# Recognition of a YCII-related domain by a nanobody

The target is a YCII-related domain-containing protein from Actinomycetes, possibly a single domain of it: MYLAVTAYRNGQLPPQPAVEEHWCYLDARYAERRLLCSGPQRAGTGGVLVVRAEDEESARALLDGDPLVRDGHVSYTLTAFRATRAADRAWVDP

The starting binder is a nanobody (VHH) of 121 residues: QVQLQESGGGLVQAGGSLRLSCAASGRGLIYLAMGWYRQAPGKERELVATIIFMIFIYYADSVRGRFTIARDNAKNTVYLQMNSLNPEDTAVYYCNAIIVPGGSTRFKKYWGQGTQVTVSS

A model of the two together, with the target as the first chain:
Amino acid sequence: MYLAVTAYRNGQLPPQPAVEEHWCYLDARYAERRLLCSGPQRAGTGGVLVVRAEDEESARALLDGDPLVRDGHVSYTLTAFRATRAADRAWVDP
Amino acid sequence: QVQLQESGGGLVQAGGSLRLSCAASGRGLIYLAMGWYRQAPGKERELVATIIFMIFIYYADSVRGRFTIARDNAKNTVYLQMNSLNPEDTAVYYCNAIIVPGGSTRFKKYWGQGTQVTVSS
């Protein structure tokens, strides 16, 4: 499992067409079961994604394919973790 | 199912003001964005103003400083205050909402039926 934290470049939300392209991208990743959940940070500084990936390379490929990352609107960090406890194992187990 | 109801359109003199409202029906919905588009005769529909994630407000350059968007989350209603209107603002104004329906991970776009705004010179 990977925790991705994104940050808006210069604290600026991208134009709405770019955000909509990003939402289409996420829809496809949810359909592939590669995302557990995602959303904007409450502070308004970026977003958070919980990614299902086999390794860091796969998680980075998912994030680098995001139109917001690809087009330089956001940067991100990744933290690898193992979900040893979950309210629903169906969300975290392979 | 989401339905959007616009109101507040009409005829106004140049320099005048109107306030549009749009009420969204439905419960337990996650709103990604709510806002307003407009379409003048012979032109493409264009974004006027939107609120994204209930935090970020965008205005088209042509309306910045004259129009104000606000949202009442308790009523799922978005407002567009339009001041200093000119004849070029004449259009059908459409409410738009982008929503993740309950039990889904996929977003959907919803449109109102439109409300006519006519600014006389």

The site lies largely on a helical stretch of the target that presents Gln16, Val19, Glu20, Trp23, Cys24, Asp27, Tyr30 and Ala31. Beside it are the loop from Gly11 to Pro15, the strand residues Tyr8 and Pro40, and a loop containing Gly44. The nanobody's CDR1 touches target Trp23, CDR2 reaches from the helix toward the loops and strands, and CDR3 lies along the helix.

Residues are numbered sequentially along each chain, not by an antibody scheme. Every structure and outcome described here is computed, not measured. Each candidate is made from the incumbent, the best design so far, and compared with it.

## Phe107→Met

Binder Phe107, in CDR3, packs against target Trp23, Cys24 and Asp27 and forms a backbone hydrogen bond with Asp27. Replacing it with methionine is predicted to be harmless, and the starting design remains the incumbent. Met107 gives up the packing on Asp27 but keeps the rest, suggesting that a flexible nonpolar chain can stand in for the ring.

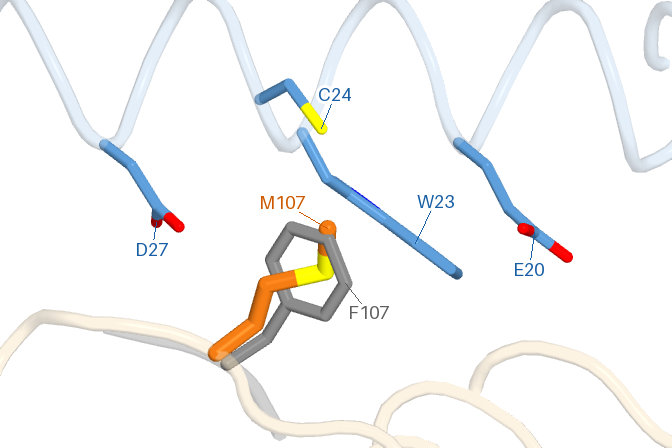
Phe107→Met beside target Glu20, Trp23, Cys24 and Asp27, with the old side chain gray, the new one orange and the target's residues blue. These views use one predicted model apiece and draw its polar contacts as dashes; the discussion ignores those that don't recur across predictions.

## Leu29→Asp

Leu29, in CDR1, has no lasting contact with the target. With aspartate here, predicted affinity increases, and the candidate becomes the incumbent. Asp29 makes no steady contact either, so the interface does not explain the gain. An effect on the loop's conformation is one possibility.

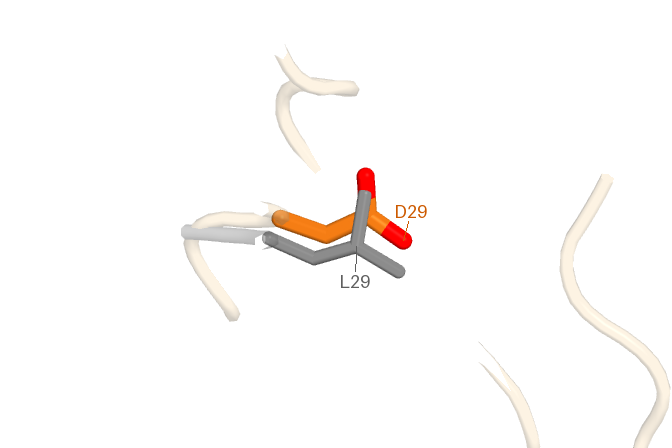
Leu29→Asp, with no target residue near enough to be drawn.

## Phe53→Tyr

In CDR2, Phe53 rests against target Trp23 and Pro40. The mutation to tyrosine is predicted to be helpful and is carried forward. Tyr53 preserves the packing and adds a hydrogen bond to Trp23. The hydroxyl is the likely source of the gain, supplying a polar interaction without sacrificing the aromatic surface.

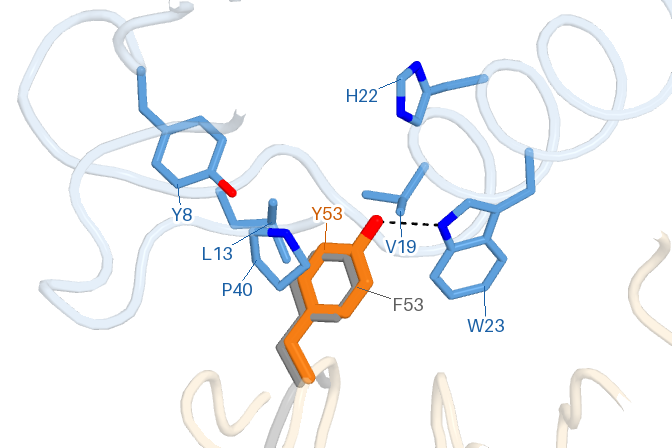
Phe53→Tyr among target Tyr8, Leu13, Val19, His22, Trp23 and Pro40.

## Met54→Gly

The next CDR2 residue, Met54, does not engage the target consistently. Removing its side chain leaves predicted affinity about the same, and the incumbent stands. Gly54 is likewise out of contact, so this side chain appears to contribute little to recognition.

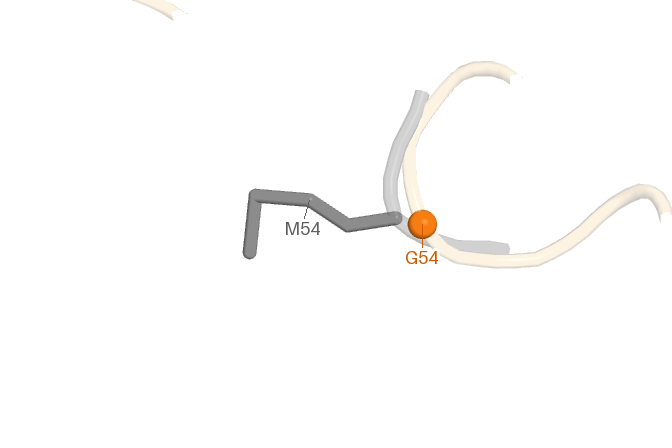
Met54→Gly, with no target residue within drawing range.

## Phe107→Lys

This candidate puts a positive charge in place of the CDR3 ring that covers target Trp23, Cys24 and Asp27. Predicted affinity is essentially unchanged, and Phe107 stays. Lys107 packs on Trp23 and Cys24, keeps the backbone hydrogen bond, and trades packing on Asp27 for a salt bridge. Binder Ala33 also meets Trp23. Lysine's hydrocarbon stem probably does much of the ring's work, while the ion pair brings no net benefit.

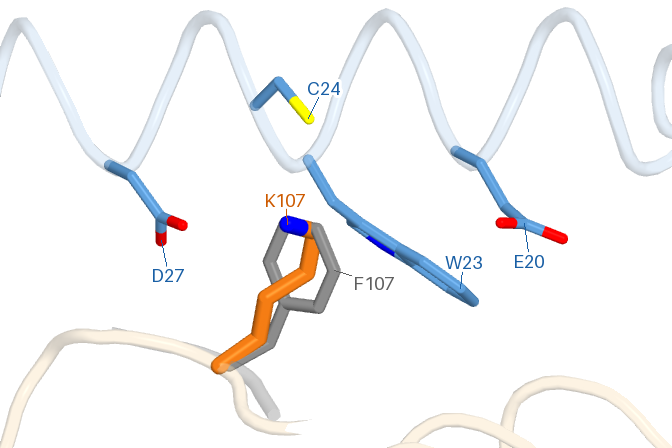
Phe107→Lys with target Glu20, Trp23, Cys24 and Asp27.

## Arg106→Phe

Arg106, in CDR3, forms a salt bridge with target Asp27 in the starting design but only packs against it in the incumbent. Phenylalanine is predicted to be neutral and is not adopted. Its ring lies on target Asp27 and Ala31. A positive charge thus seems dispensable here, although the extra packing gives no clear advantage.

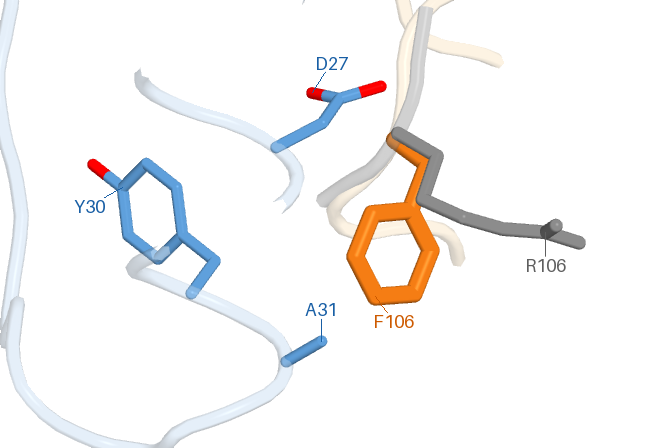
Arg106→Phe beside target Asp27, Tyr30 and Ala31.

## Tyr53→Ile

Binder Tyr53 hydrogen-bonds to target Trp23 and packs on both it and Pro40. When isoleucine takes its place, predicted affinity decreases, so tyrosine is retained. Ile53 only grazes target Tyr8, Leu13, Trp23 and Pro40. Its neighbors shift too: binder Ile52 leaves target Leu13 for Val19, binder Phe56 loses Gly44, and binder Ala33 picks up Gln16 and Trp23. A short, branched side chain apparently offers neither the reach of the ring nor a substitute for its hydroxyl.

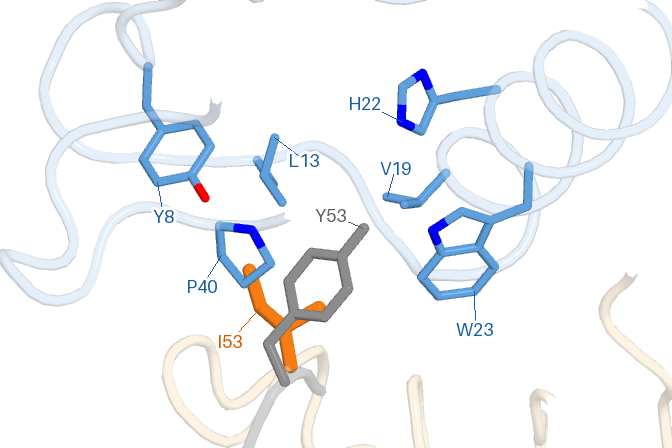
Tyr53→Ile among target Tyr8, Leu13, Val19, His22, Trp23 and Pro40.

## Ile52→Tyr and Ile98→Met

Ile52 in CDR2 contacts target Leu13, Gln16 and Trp23, while Ile98 in CDR3 contacts target Glu20 and Trp23. Together, the mutations are predicted to be harmful, and neither is kept. Tyr52 adds target Val19 to the old contacts, whereas Met98 holds Trp23 but loses Glu20. Larger or more flexible side chains may fit poorly around Trp23, but the loss cannot be assigned to either mutation alone.

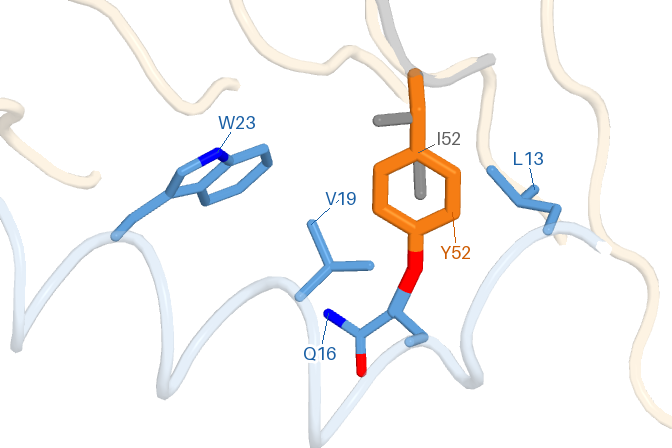
Ile52→Tyr with target Leu13, Gln16, Val19 and Trp23.

## Phe107→Ala

Alanine strips away the binder ring that packs on target Trp23, Cys24 and Asp27. Predicted affinity decreases, and the incumbent is unchanged. The backbone hydrogen bond survives, but the packing at position 107 disappears, as does that of binder Arg106 on Asp27. A new contact from binder Ala33 to Trp23 does not compensate. Since methionine and lysine are tolerated, the requirement seems to be enough length to reach Trp23 and Cys24.

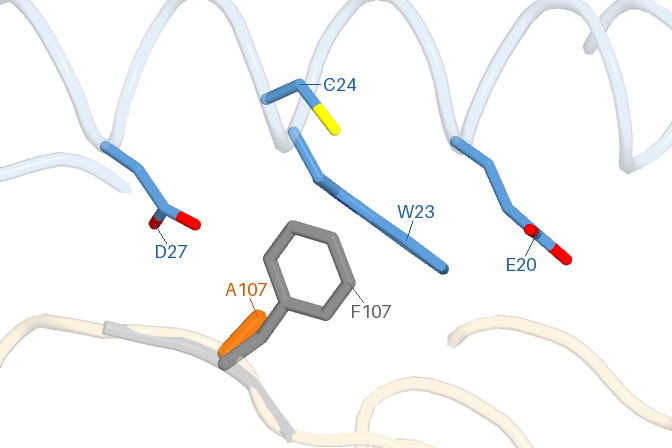
Phe107→Ala beside target Glu20, Trp23, Cys24 and Asp27.

## Leu32→Ile

Leu32, in CDR1, leans on target Trp23. Exchanging it for its isomer is predicted to be harmful, and leucine stays. Ile32 still touches Trp23, and binder Tyr53 gains target Leu13, so the contacts offer no clear explanation. Branching closer to the backbone may subtly worsen the fit.

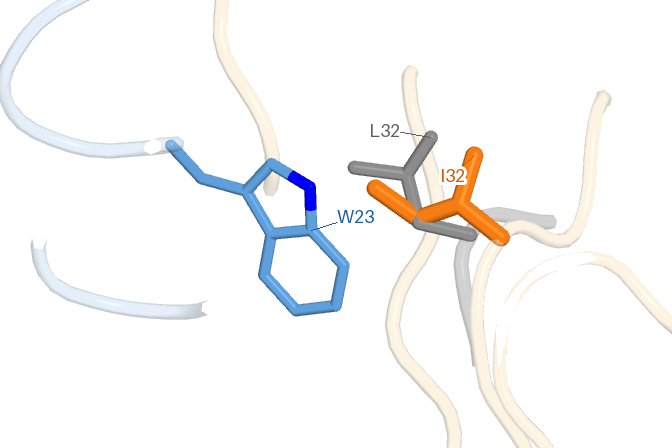
Leu32→Ile against target Trp23.

## Ile55→Arg and Arg106→Phe

Ile55 in CDR2 only brushes target Gln41, Arg42 and Gly44, and Arg106 in CDR3 packs on target Asp27. With both replaced, predicted affinity increases, and this candidate becomes the incumbent.

Arg55 hydrogen-bonds to the backbone of target Arg42 and packs on Gly44, while Phe106 covers target Asp27, Tyr30 and Ala31. Elsewhere, binder Ala33 gains Trp23, and binder Tyr53 takes over Leu13 as binder Ile52 moves to Val19. Binder Phe56 and Ile98 lose Gly44 and Glu20, respectively. Because Phe106 alone makes little difference, Arg55 probably contributes, perhaps through its long reach, but it may depend on Phe106 to do so.

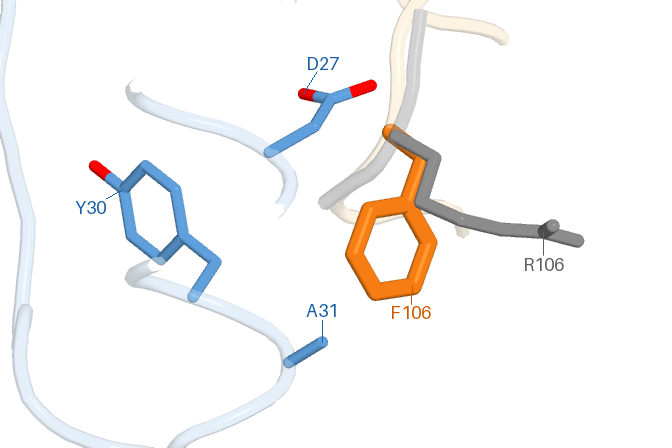
Arg106→Phe with target Asp27, Tyr30 and Ala31.

## Ile98→Val

Binder Ile98 now packs only on target Trp23. Shortening it to valine is predicted to be harmless, though no improvement, so isoleucine remains. Val98 still reaches Trp23, and binder Lys109 adds packing on target Glu20. A compact branched side chain appears sufficient here.

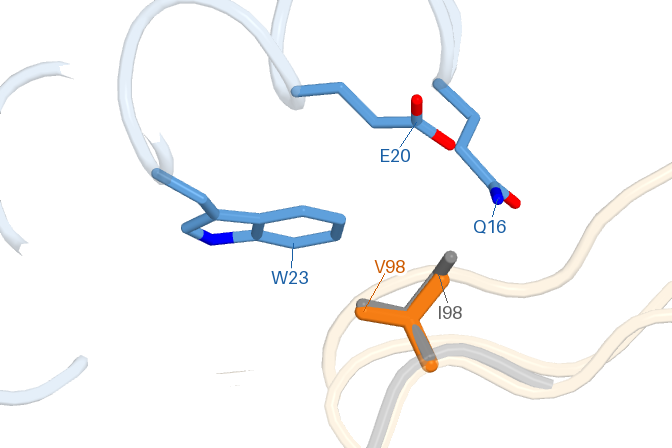
Ile98→Val near target Gln16, Glu20 and Trp23.

## Tyr58→His

Tyr58, in CDR2, rests on target Pro15. Histidine is predicted to be helpful and joins the incumbent. His58 packs on both Pro14 and Pro15 and hydrogen-bonds to the backbone of target Leu13. The smaller ring probably places a polar nitrogen within reach of the loop's main chain while keeping a flat face for the prolines. The gain comes despite the loss of the hydrogen bond between binder Arg55 and target Arg42.

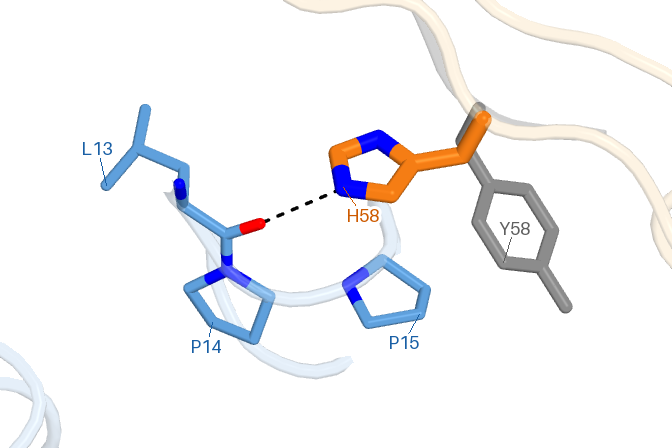
Tyr58→His beside target Leu13, Pro14 and Pro15.

## His58→Asp

Aspartate replaces the binder histidine that engages the backbone of target Leu13 and the neighboring prolines. Predicted affinity decreases sharply, and His58 is kept. No reliable binding arrangement emerges, so new contacts cannot be described. Aspartate lacks the ring shared by tyrosine and histidine, and its carboxylate would plausibly be unfavorable near a backbone carbonyl.

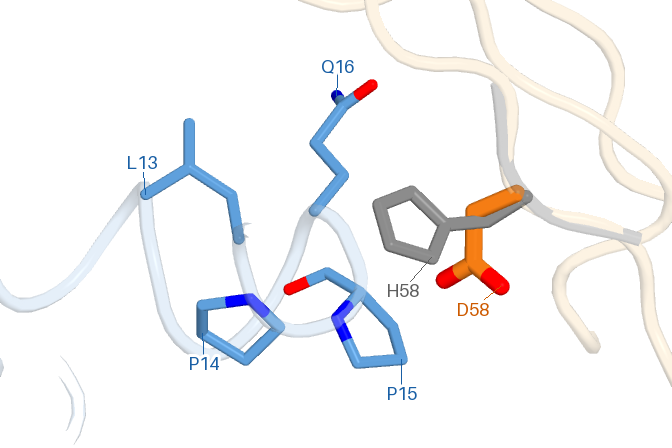
His58→Asp, laid onto the earlier design's pose, with target Leu13, Pro14, Pro15 and Gln16.

## Phe106→Tyr

Binder Phe106 lies across target Asp27, Tyr30 and Ala31. Adding a hydroxyl is predicted to be very harmful, and the mutation is discarded. The model cannot place this candidate with confidence, leaving the cause uncertain. Arginine is tolerated here in earlier designs, so polarity alone is an unlikely explanation. A hydroxyl fixed at the tip of a rigid ring may simply lack room.

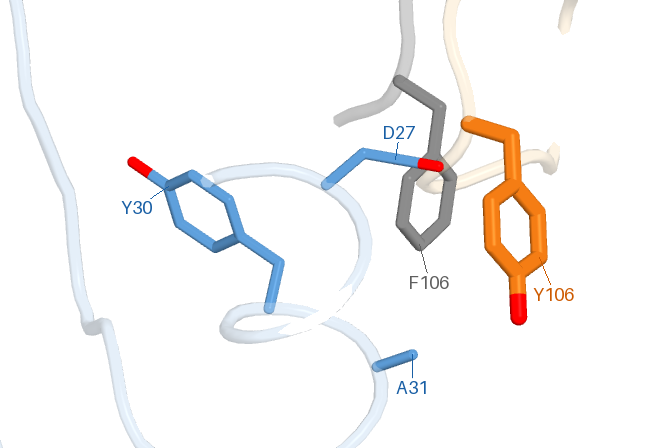
Phe106→Tyr near target Asp27, Tyr30 and Ala31.

## Lys109→Asp

Lys109, in CDR3, forms a salt bridge with target Glu20. Reversing its charge brings a large decrease in predicted affinity, so the incumbent holds. The complex no longer has a dependable modelled pose. The likely reason is electrostatic, since an attractive pair would give way to neighboring carboxylates that repel each other.

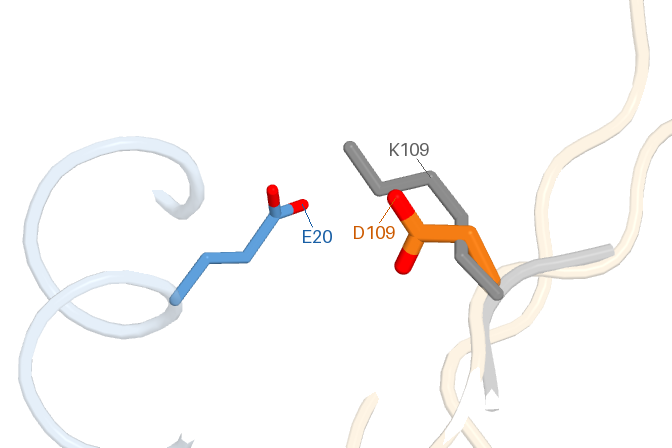
Lys109→Asp, laid onto the earlier design's pose, with target Glu20.

## Phe56→Leu

In CDR2, Phe56 packs against target Tyr8, Gln12 and Leu13. With leucine, predicted affinity decreases greatly, and phenylalanine is retained. Leu56 reaches only Leu13, and binder His58 loses both its hydrogen bond to that residue and its packing on Pro14. The broad ring therefore seems to fill its own patch while also helping to seat His58 against the loop.

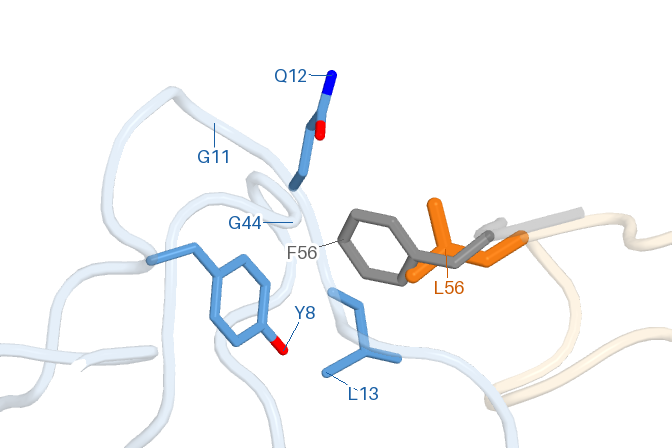
Phe56→Leu among target Tyr8, Gly11, Gln12, Leu13 and Gly44.

## The final design

The best design carries Leu29→Asp, Phe53→Tyr, Ile55→Arg, Tyr58→His and Arg106→Phe. Its predicted affinity is far higher than that of the starting nanobody, and its interface is modelled with confidence.

Its sequence is: QVQLQESGGGLVQAGGSLRLSCAASGRGDIYLAMGWYRQAPGKERELVATIIYMRFIHYADSVRGRFTIARDNAKNTVYLQMNSLNPEDTAVYYCNAIIVPGGSTFFKKYWGQGTQVTVSS

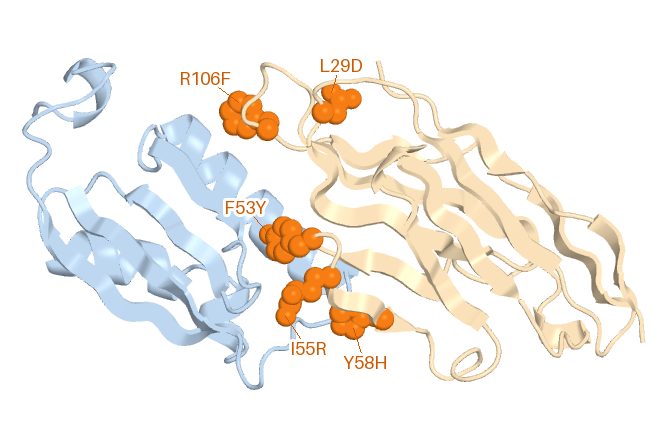
The final complex, with the target pale blue, the binder pale orange and the side chains that differ from the start shown as orange spheres.

## What the target asks of a binder

Target Trp23 is the center of the modelled interface, surrounded by binder Leu32, Ala33, Ile52, Tyr53, Ile98 and Phe107. The predictions favor leucine at binder position 32, a ring with a hydroxyl at 53, and isoleucine or valine at 98. Position 107 accepts phenylalanine, methionine or lysine, all long enough to reach target Trp23 and Cys24.

Along the target's Gly11–Pro15 loop, the predictions favor binder Phe56 for broad packing and His58 for a small ring that can hydrogen-bond to the backbone. On the helix, they favor a positive charge at binder position 109, opposite target Glu20. Binder Arg55 and Phe106 are favored as a pair, and Asp29 is favored without any steady contact. Binder Thr50 and Asn96 meet target Gln16, and Thr105 meets Tyr30, but their preferences are untested.

The predictions most strongly disfavor aspartate at binder positions 58 and 109, leucine at 56 and tyrosine at 106. They also weigh against isoleucine at 32 or 53, alanine at 107, and Tyr52 combined with Met98.